Side-chain replacements in a minibinder against a TPR protein

The target was a TPR repeat-containing protein from Methanohalobium.

Target sequence: MSENKNLDELQKKVKSCIQSKEPVTCINQTIRFANENDIDGIDLLELSIQERVNNNYDIAYVYTLASVQFLDNGEKAQAYHNAALIETSTGDENKAEDHYRIALELSPEYIRAHYNYAGLLDKLGRTDEAEKHYKKAKSLEANI

Starting binder: MRRRRRSAARRIYAMLEGFELGNARAFLRWLRREAERTGDYTELEEAEELFEELLEAYLERRR

In silico complex, binder last:
């Protein structure tokens, strides 16, 4: 009950913040609120994914970058992968590539990140690089 | 052999469920390049069929 109230309050604060403040300010406020109210990094990441699916990329970005502070390495890889999906949608392909690389450094066998990084590389015309990641992803899937 | 064929179709399904339409299209382009290299179009055809079947429902959800 109190956890749902805190998440509801956070969502209101972030929505208000992004209307008037820089993203970095809203990220820092989200981190502070989560620390003070024991909000889980996974909860923040789930909020980010919900907002990304609804095309609210600015808000989704705040949540995913804030979540990193509260996640272990495997979970951080998921947050950076989500950031790269957001950045691709907003046209920030250089940032997206950086975050795909961080996600794969943290989790080298992250199948979805390989497939989706290959998708970015293909979009950019770097088809030989994309092929390497597609083949890696297929190889990893074959071993499951 | 059947697991490999289902794998591409399952990947298309997962990408559309994850709202990754652009990546699904890129994956289909790669499958086409592979099919052209090997002469085996089975995996591409299965993935394209599923993609077209699911695309209309995906676009309706985005409206």
């Amino acid at each position: 009950m109190s956890e749902n109230k805190n998440l509801d309050e956070l969502q209101k604060k972030v929505k208000s913040c992004i209307q008037s403040k820089e993203p970095v300010t809203c990220i820092n406020q989200t981190i502070r609120f989560a620390n003070e109210n024991d909000i889980d990094g996974i909860d923040l990441l789930e909020l980010s994914i919900q907002e990304r699916v609804n095309n609210n990329y600015d808000i989704a970005y705040v949540y995913t970058l804030a979540s990193v502070q509260f996640l272990d390495n495997g979970e951080k890889a998921q947050a950076y992968h989500n950031a790269a999906l957001i950045e691709t949608s907003t046209g920030d392909e250089n940032k997206a590539e950086d975050h795909y690389r961080i996600a794969l450094e943290l989790s080298p066998e992250y199948i979805r990140a390989h497939y989706n990084y290959a998708g970015l590389l293909d979009k950019l015309g770097r088809t030989d690089e994309a092929e390497k990641h597609y083949k890696k992803a297929k190889s990893l899937e074959a071993n499951i | 052999m059947r697991r490999r064929r289902r794998s591409a179709a399952r990947r298309i399904y997962a990408m559309l469920e994850g709202f990754e339409l652009g990546n699904a299209r890129a994956f289909l382009r790669w499958l086409r390049r592979e099919a052209e290299r090997t002469g085996d179009y089975t995996e591409l055809e299965e993935a394209e069929e599923l993609f077209e079947e699911l695309l209309e429902a995906y676009l309706e959800r985005r409206r």

All structures and binding effects were computed, not measured.

1. The first variant combined A8P and Y13I in binder helix 1 with F19D in helix 2. A8 and Y13 had no lasting target contact, while F19 rested against target V53. The predicted outcome was a gain in binding over the starting design. P8 and I13 stayed clear of the target, and D19 still lay against V53. An acid near target R52 may have helped, but no single replacement could be credited. This variant became the current lead.

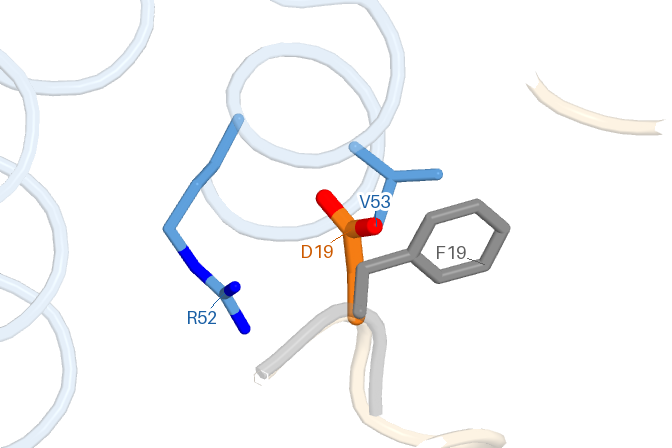
F19D beside target R52 and V53, with the old side chain in gray, the new one in orange and target residues in blue. These views use one predicted model apiece and draw its polar contacts as dashes; some don't hold up in repeat predictions, and the text doesn't count them.

2. E34K reversed a charge in helix 2, where E34 sat close to the similarly charged target E131. Once it was introduced, the design became a far weaker binder in the prediction. No reliable bound arrangement emerged. Target K135 and K138 were also nearby, so lysine may have exchanged one repulsion for a worse one.

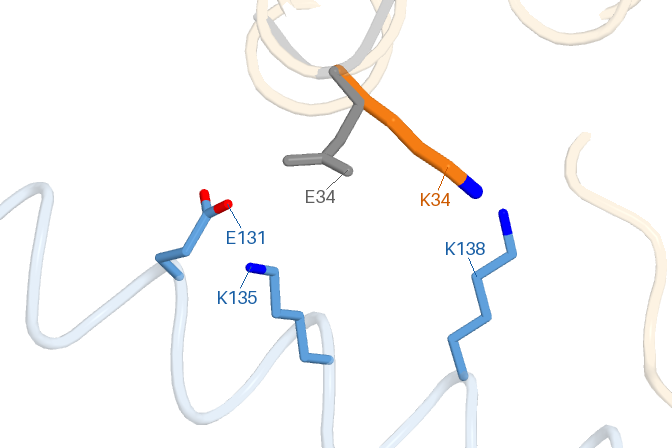
E34K overlaid on the earlier design's pose, with target E131, K135 and K138.

3. R37W put a large aromatic ring in helix 2, replacing an arginine with no persistent target contact. Computationally, this variant bound very unfavorably compared with the current lead. It could not be placed on the target with confidence, and the contacts did not explain the loss.

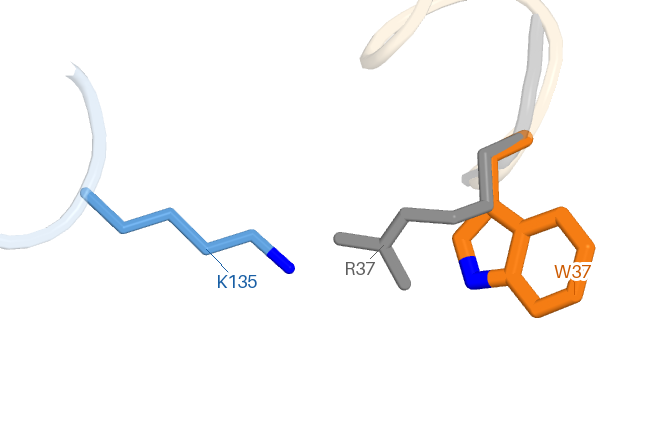
R37W overlaid on the earlier design's pose, with target K135.

4. R33Y replaced a helix 2 arginine that formed a salt bridge with target D122 and leaned on target T127. It made predicted binding far weaker. The geometry of the complex was uncertain, but a neutral ring could not have kept the salt bridge, a plausible cost on this acidic patch.

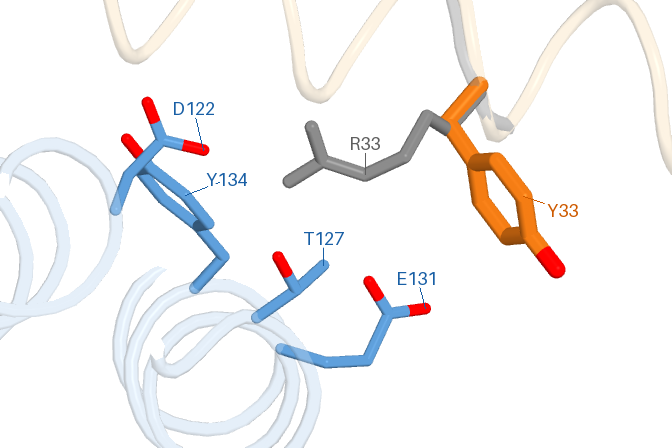
R33Y overlaid on the earlier design's pose, with target D122, T127, E131 and Y134.

5. R11K kept the positive charge in helix 1, where R11 lay against target Y115 and paired with target E141. The modelled outcome was a large loss of binding. K11 retained the salt bridge, but the binder shifted. Its P8 reached target A142 and its I12 reached target Y115 and A137, while its M15, G18 and E20 lost contacts with target Y115, R52 and L85, respectively. Charge alone appeared insufficient, perhaps because lysine lacks arginine's flat, hydrogen-bonding guanidinium group.

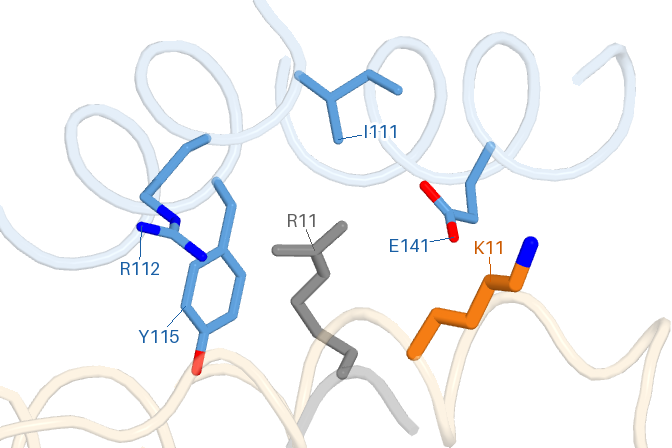
R11K with target I111, R112, Y115 and E141.

6. R25P placed proline in helix 2, at a position with no stable target contact. Once it was introduced, the design became a tighter predicted binder. P25 did not engage the target either, but the binder settled differently. Its P8 now rested on target E141 and A142, and its R11 hydrogen-bonded to the E141 backbone. Binder R11 and M15 left target Y115, and binder G18 lost its hydrogen bond to target R52. Proline probably acted indirectly, by constraining the backbone. R25P was carried forward.

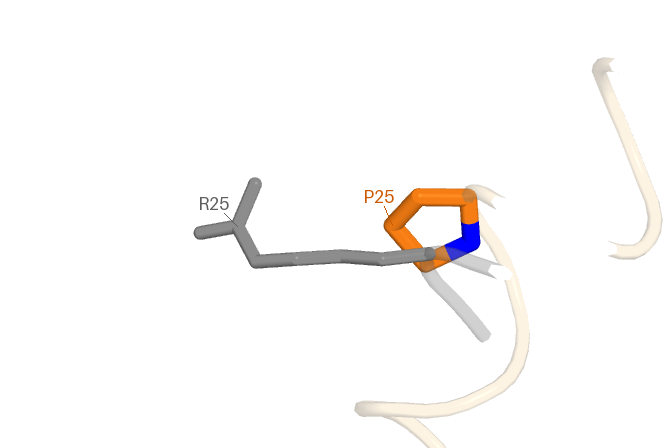
R25P, with no target residue close enough to be drawn.

7. D19P and A26G were made together in helix 2. D19 had lain against target R52 in a salt bridge and hydrogen-bonded to target Y57, while A26 rested on target D122. Computationally, the variant bound unfavorably compared with the current lead. P19 held no lasting contact, G26 only grazed target D122 and Y134, and binder E20 lost its bridge to R52. New salt bridges from binder R29 to target D122 and from binder R33 to target E131 apparently did not compensate. Either replacement could have been responsible.

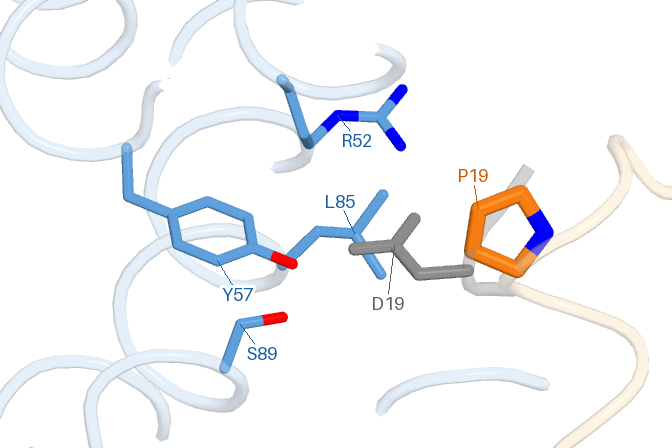
D19P with target R52, Y57, L85 and S89.

8. F27G removed a helix 2 ring that lay against target Y115 and Y134. It made computed binding far weaker. No dependable complex was obtained. In this sequence, the lost aromatic packing or glycine's added flexibility may have left the helix poorly seated.

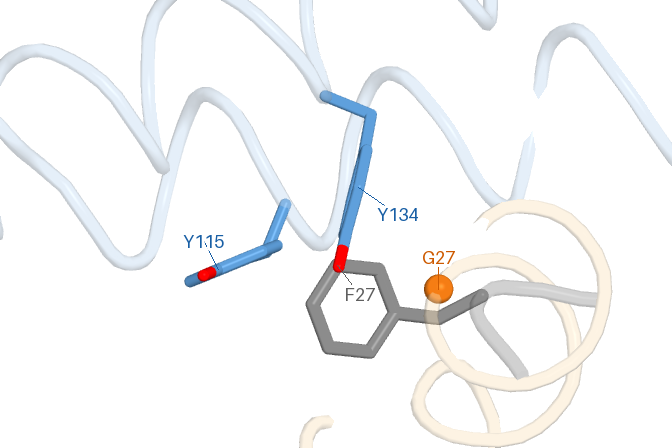
F27G with target Y115 and Y134.

9. R11L in helix 1 was combined with E20A and N23E in helix 2. R11 had gripped target E141. E20 had formed salt bridges with target R52 and R112, touched L85 and hydrogen-bonded to Y115 and N116. N23 had met target Y115 and G119 and hydrogen-bonded to N116. The predicted outcome was a large loss of binding. The binder had no well-defined position on the target. Removing complementary charges probably contributed, although the replacements' effects could not be separated.

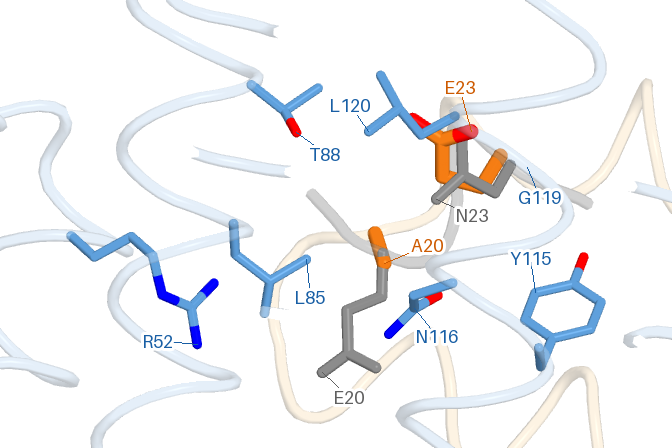
E20A and N23E with target R52, L85, T88, Y115, N116, G119 and L120.

10. N23Y and E34D enlarged one helix 2 side chain and shortened another. N23 had hydrogen-bonded to target N116 beside Y115 and G119, and E34 had sat near target E131. With both introduced, the design became a weaker binder in the model. Y23 lay against Y115, N116 and G119 without the hydrogen bond, and D34 brushed target K138. Binder R5 gained a hydrogen bond to the backbone of target I144, but binder D19 lost its packing against target R52 and its hydrogen bond to Y57. The bulky ring may have disturbed this polar region, though it was not tested alone.

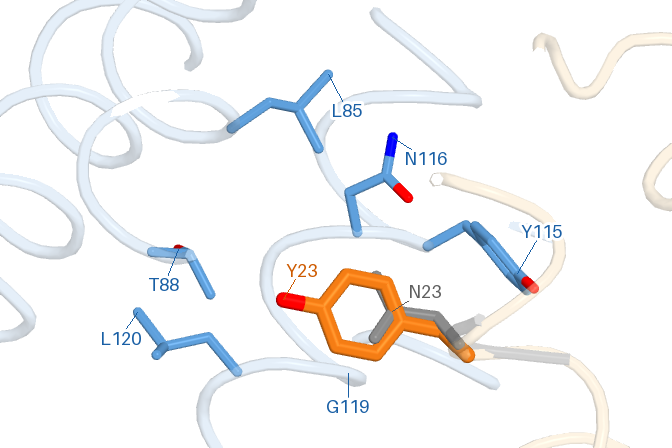
N23Y with target L85, T88, Y115, N116, G119 and L120.

11. F27P and R37Y both fell in helix 2, where F27 contacted target Y115 and Y134 and R37 just reached target E131. Computationally, this variant bound much less favorably than the current lead. Its placement was unreliable. Proline within the helix may have distorted it, but an aromatic at position 37 had already been costly alone, so either could have contributed.

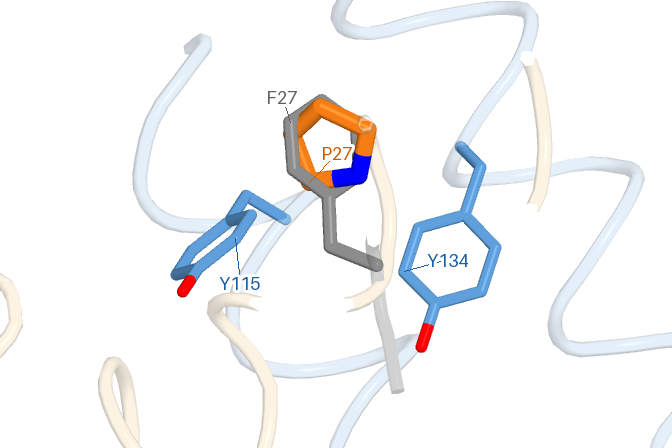
F27P overlaid on the earlier design's pose, with target Y115 and Y134.

12. D19W replaced the helix 2 aspartate that paired with target R52 and hydrogen-bonded to target Y57. It made predicted binding far weaker. W19 lay against target L85 instead, and binder E20 lost both its contact with L85 and its bridge to R52. Binder R29 gained a bridge to target D122. The indole seemed to crowd out its neighbor while offering no charge to R52.

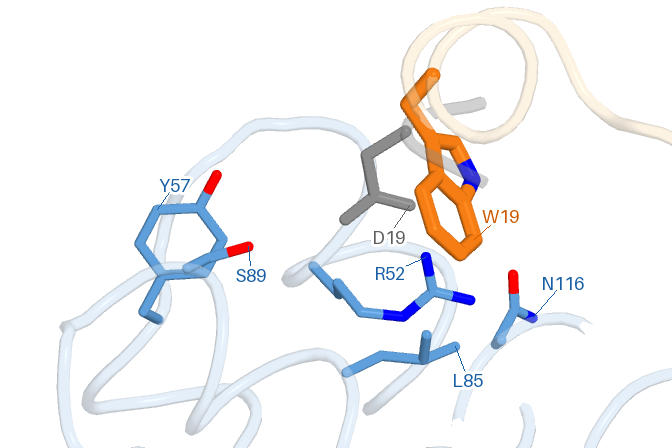
D19W with target R52, Y57, L85, S89 and N116.

13. R11I in helix 1 came with D19V and W30M in helix 2. R11 had held target E141, D19 had held target R52 and Y57, and W30 had spread across target E131, Y134, K135 and K138. The computed outcome was a loss of binding. I11 kept only packing against E141, V19 skimmed target R52 and S89, and M30 reached just E131 and Y134. Binder N23 and A26 gained contacts with target Y134, and binder F27 with K138, but binder E20 lost its bridge to R52 and binder E43 its packing against K138. Lost charge pairs and a smaller footprint at position 30 were both plausible causes.

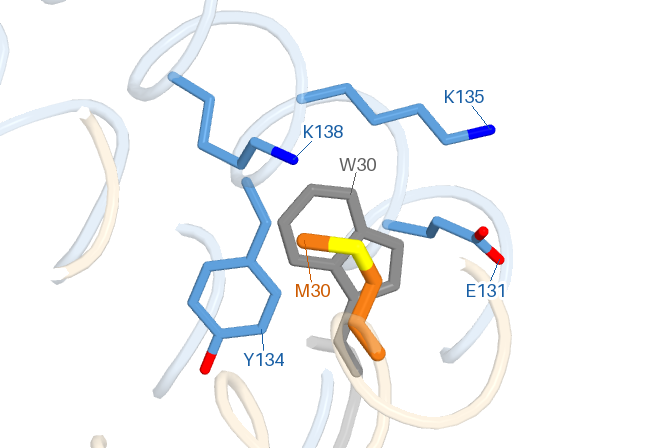
W30M with target E131, Y134, K135 and K138.

14. P8L in helix 1 was joined by E20D and L31F in helix 2. P8 had rested on target E141 and A142, E20 had linked target R52, R112 and N116, and L31 had only grazed target K138. Once these were introduced, the design became a far weaker predicted binder. No trustworthy arrangement was found. Aspartate may have been too short to span the target arginines, but the two bulkier replacements could equally have interfered.

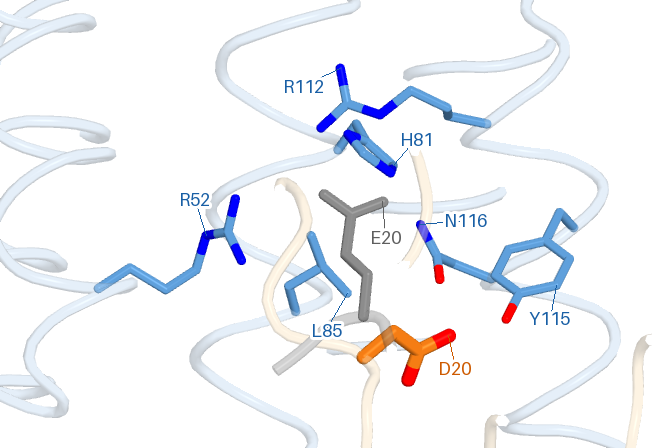
E20D overlaid on the earlier design's pose, with target R52, H81, L85, R112, Y115 and N116.

15. E43K reversed the charge of a helix 3 glutamate that lay against target K138 in a salt bridge. Computationally, the variant bound very unfavorably compared with the current lead. Its position on the target was unresolved. Turning attraction to K138 into repulsion was the likely reason.

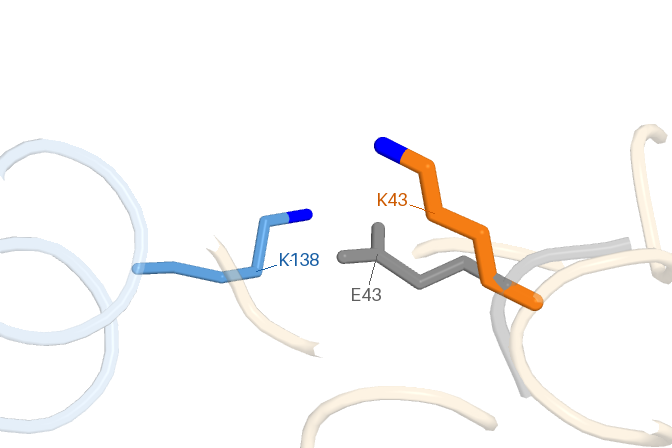
E43K overlaid on the earlier design's pose, with target K138.

16. M15Q in helix 1 was paired with F27G in helix 2. M15 had lain against target I111 and R112, and F27 against target Y115 and Y134. The pair made predicted binding stronger. Q15 stayed against R112 and hydrogen-bonded to target E141, while the G27 backbone hydrogen-bonded to Y134. Binder R5 gained a hydrogen bond to target I144 and binder R29 a bridge to target D122, as binder E20, N23 and A24 lost contacts with Y115. F27G alone had fared far worse on the same lead, so M15Q made the difference when glycine was present, perhaps by anchoring a fit that no longer needed the ring. M15Q was not tested alone, and both replacements were kept.

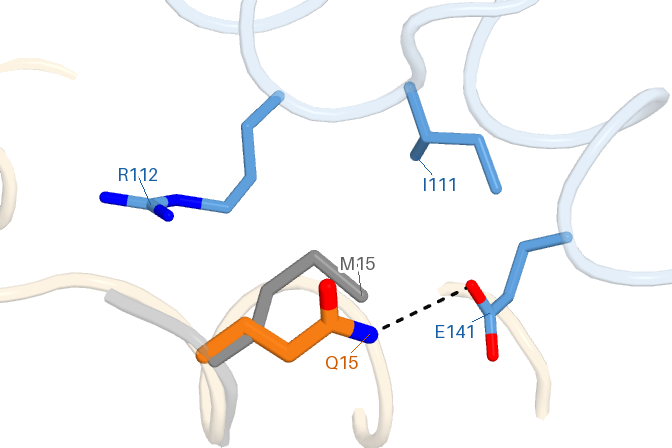
M15Q with target I111, R112 and E141.

17. R10A in helix 1 was combined with T42E and E49A in helix 3, all at positions without sustained target contact. The predicted outcome was no real change in binding. The new side chains also stayed off the target, which probably explained the tolerance. The current lead was retained.

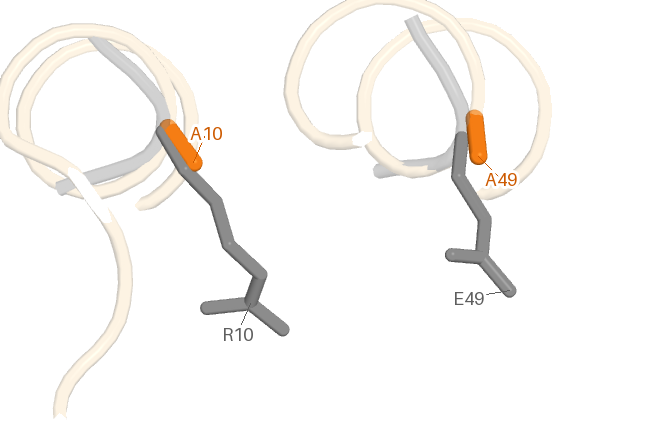
R10A and E49A, with no target residue close enough to be drawn.

18. A26G in helix 2 came with E45R in helix 3. A26 had rested on target D122 and Y134, while E45 had no regular target partner. With both introduced, the design became neither a tighter nor a weaker binder in the prediction. G26 touched the same residues only faintly, and R45 found no partner. The alanine methyl group seemed to matter little here, and neither replacement was kept.

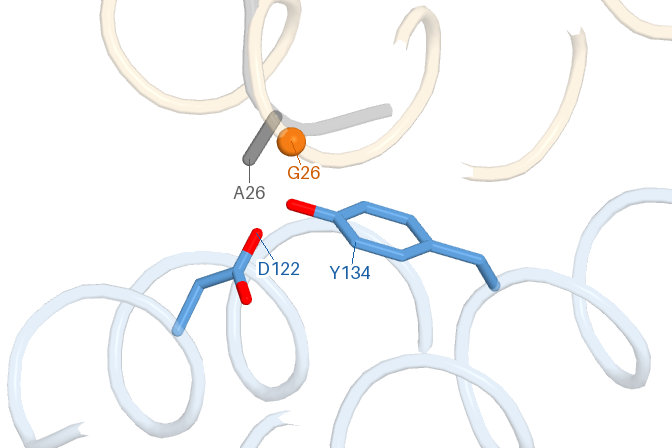
A26G with target D122 and Y134.

The best design overall was variant 16, carrying A8P, Y13I, M15Q, F19D, R25P and F27G. It was predicted to bind far better than the starting design, with a confidently modelled interface.

Final binder: MRRRRRSPARRIIAQLEGDELGNAPAGLRWLRREAERTGDYTELEEAEELFEELLEAYLERRR

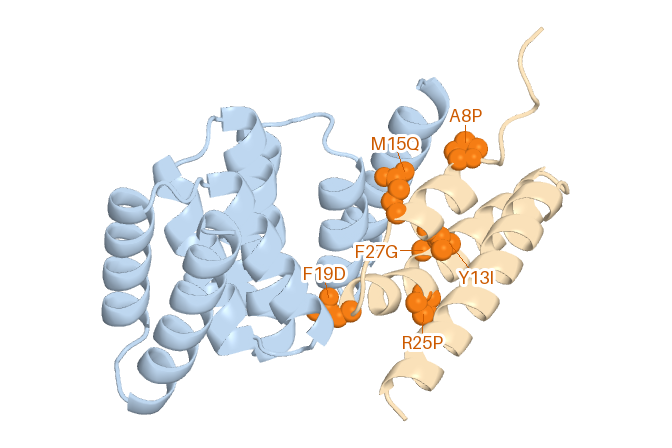
The whole final complex, with the target in pale blue, the binder in pale orange and side chains that differ from the start as orange spheres.

The predictions favored a binder that matched the target's charged patches. Early in helix 2, they favored acids: D19 for target R52, Y57 and S89, and E20 for target R52, R112 and N116, with the compact amide of binder N23 also bonding to N116. Around target E141, they preferred arginine to lysine at binder position 11, supported by glutamine at 15. Near target K138, they favored glutamates at binder positions 34 and 43, while target D122 was met by a binder arginine, R33 at first and R29 in the end.

Nonpolar contact in the favored design came from binder P8 on target E141 and A142, binder I12 and L16 on target Y115, and the broad ring of binder W30 across target E131, Y134, K135 and K138. Proline was favored at binder position 25 without touching the target, and glycine at 27 only alongside Q15. The predictions argued against lysine at binder positions 11, 34 or 43, tryptophan at 19 or 37, tyrosine at 33, and combinations that removed the acids facing target R52.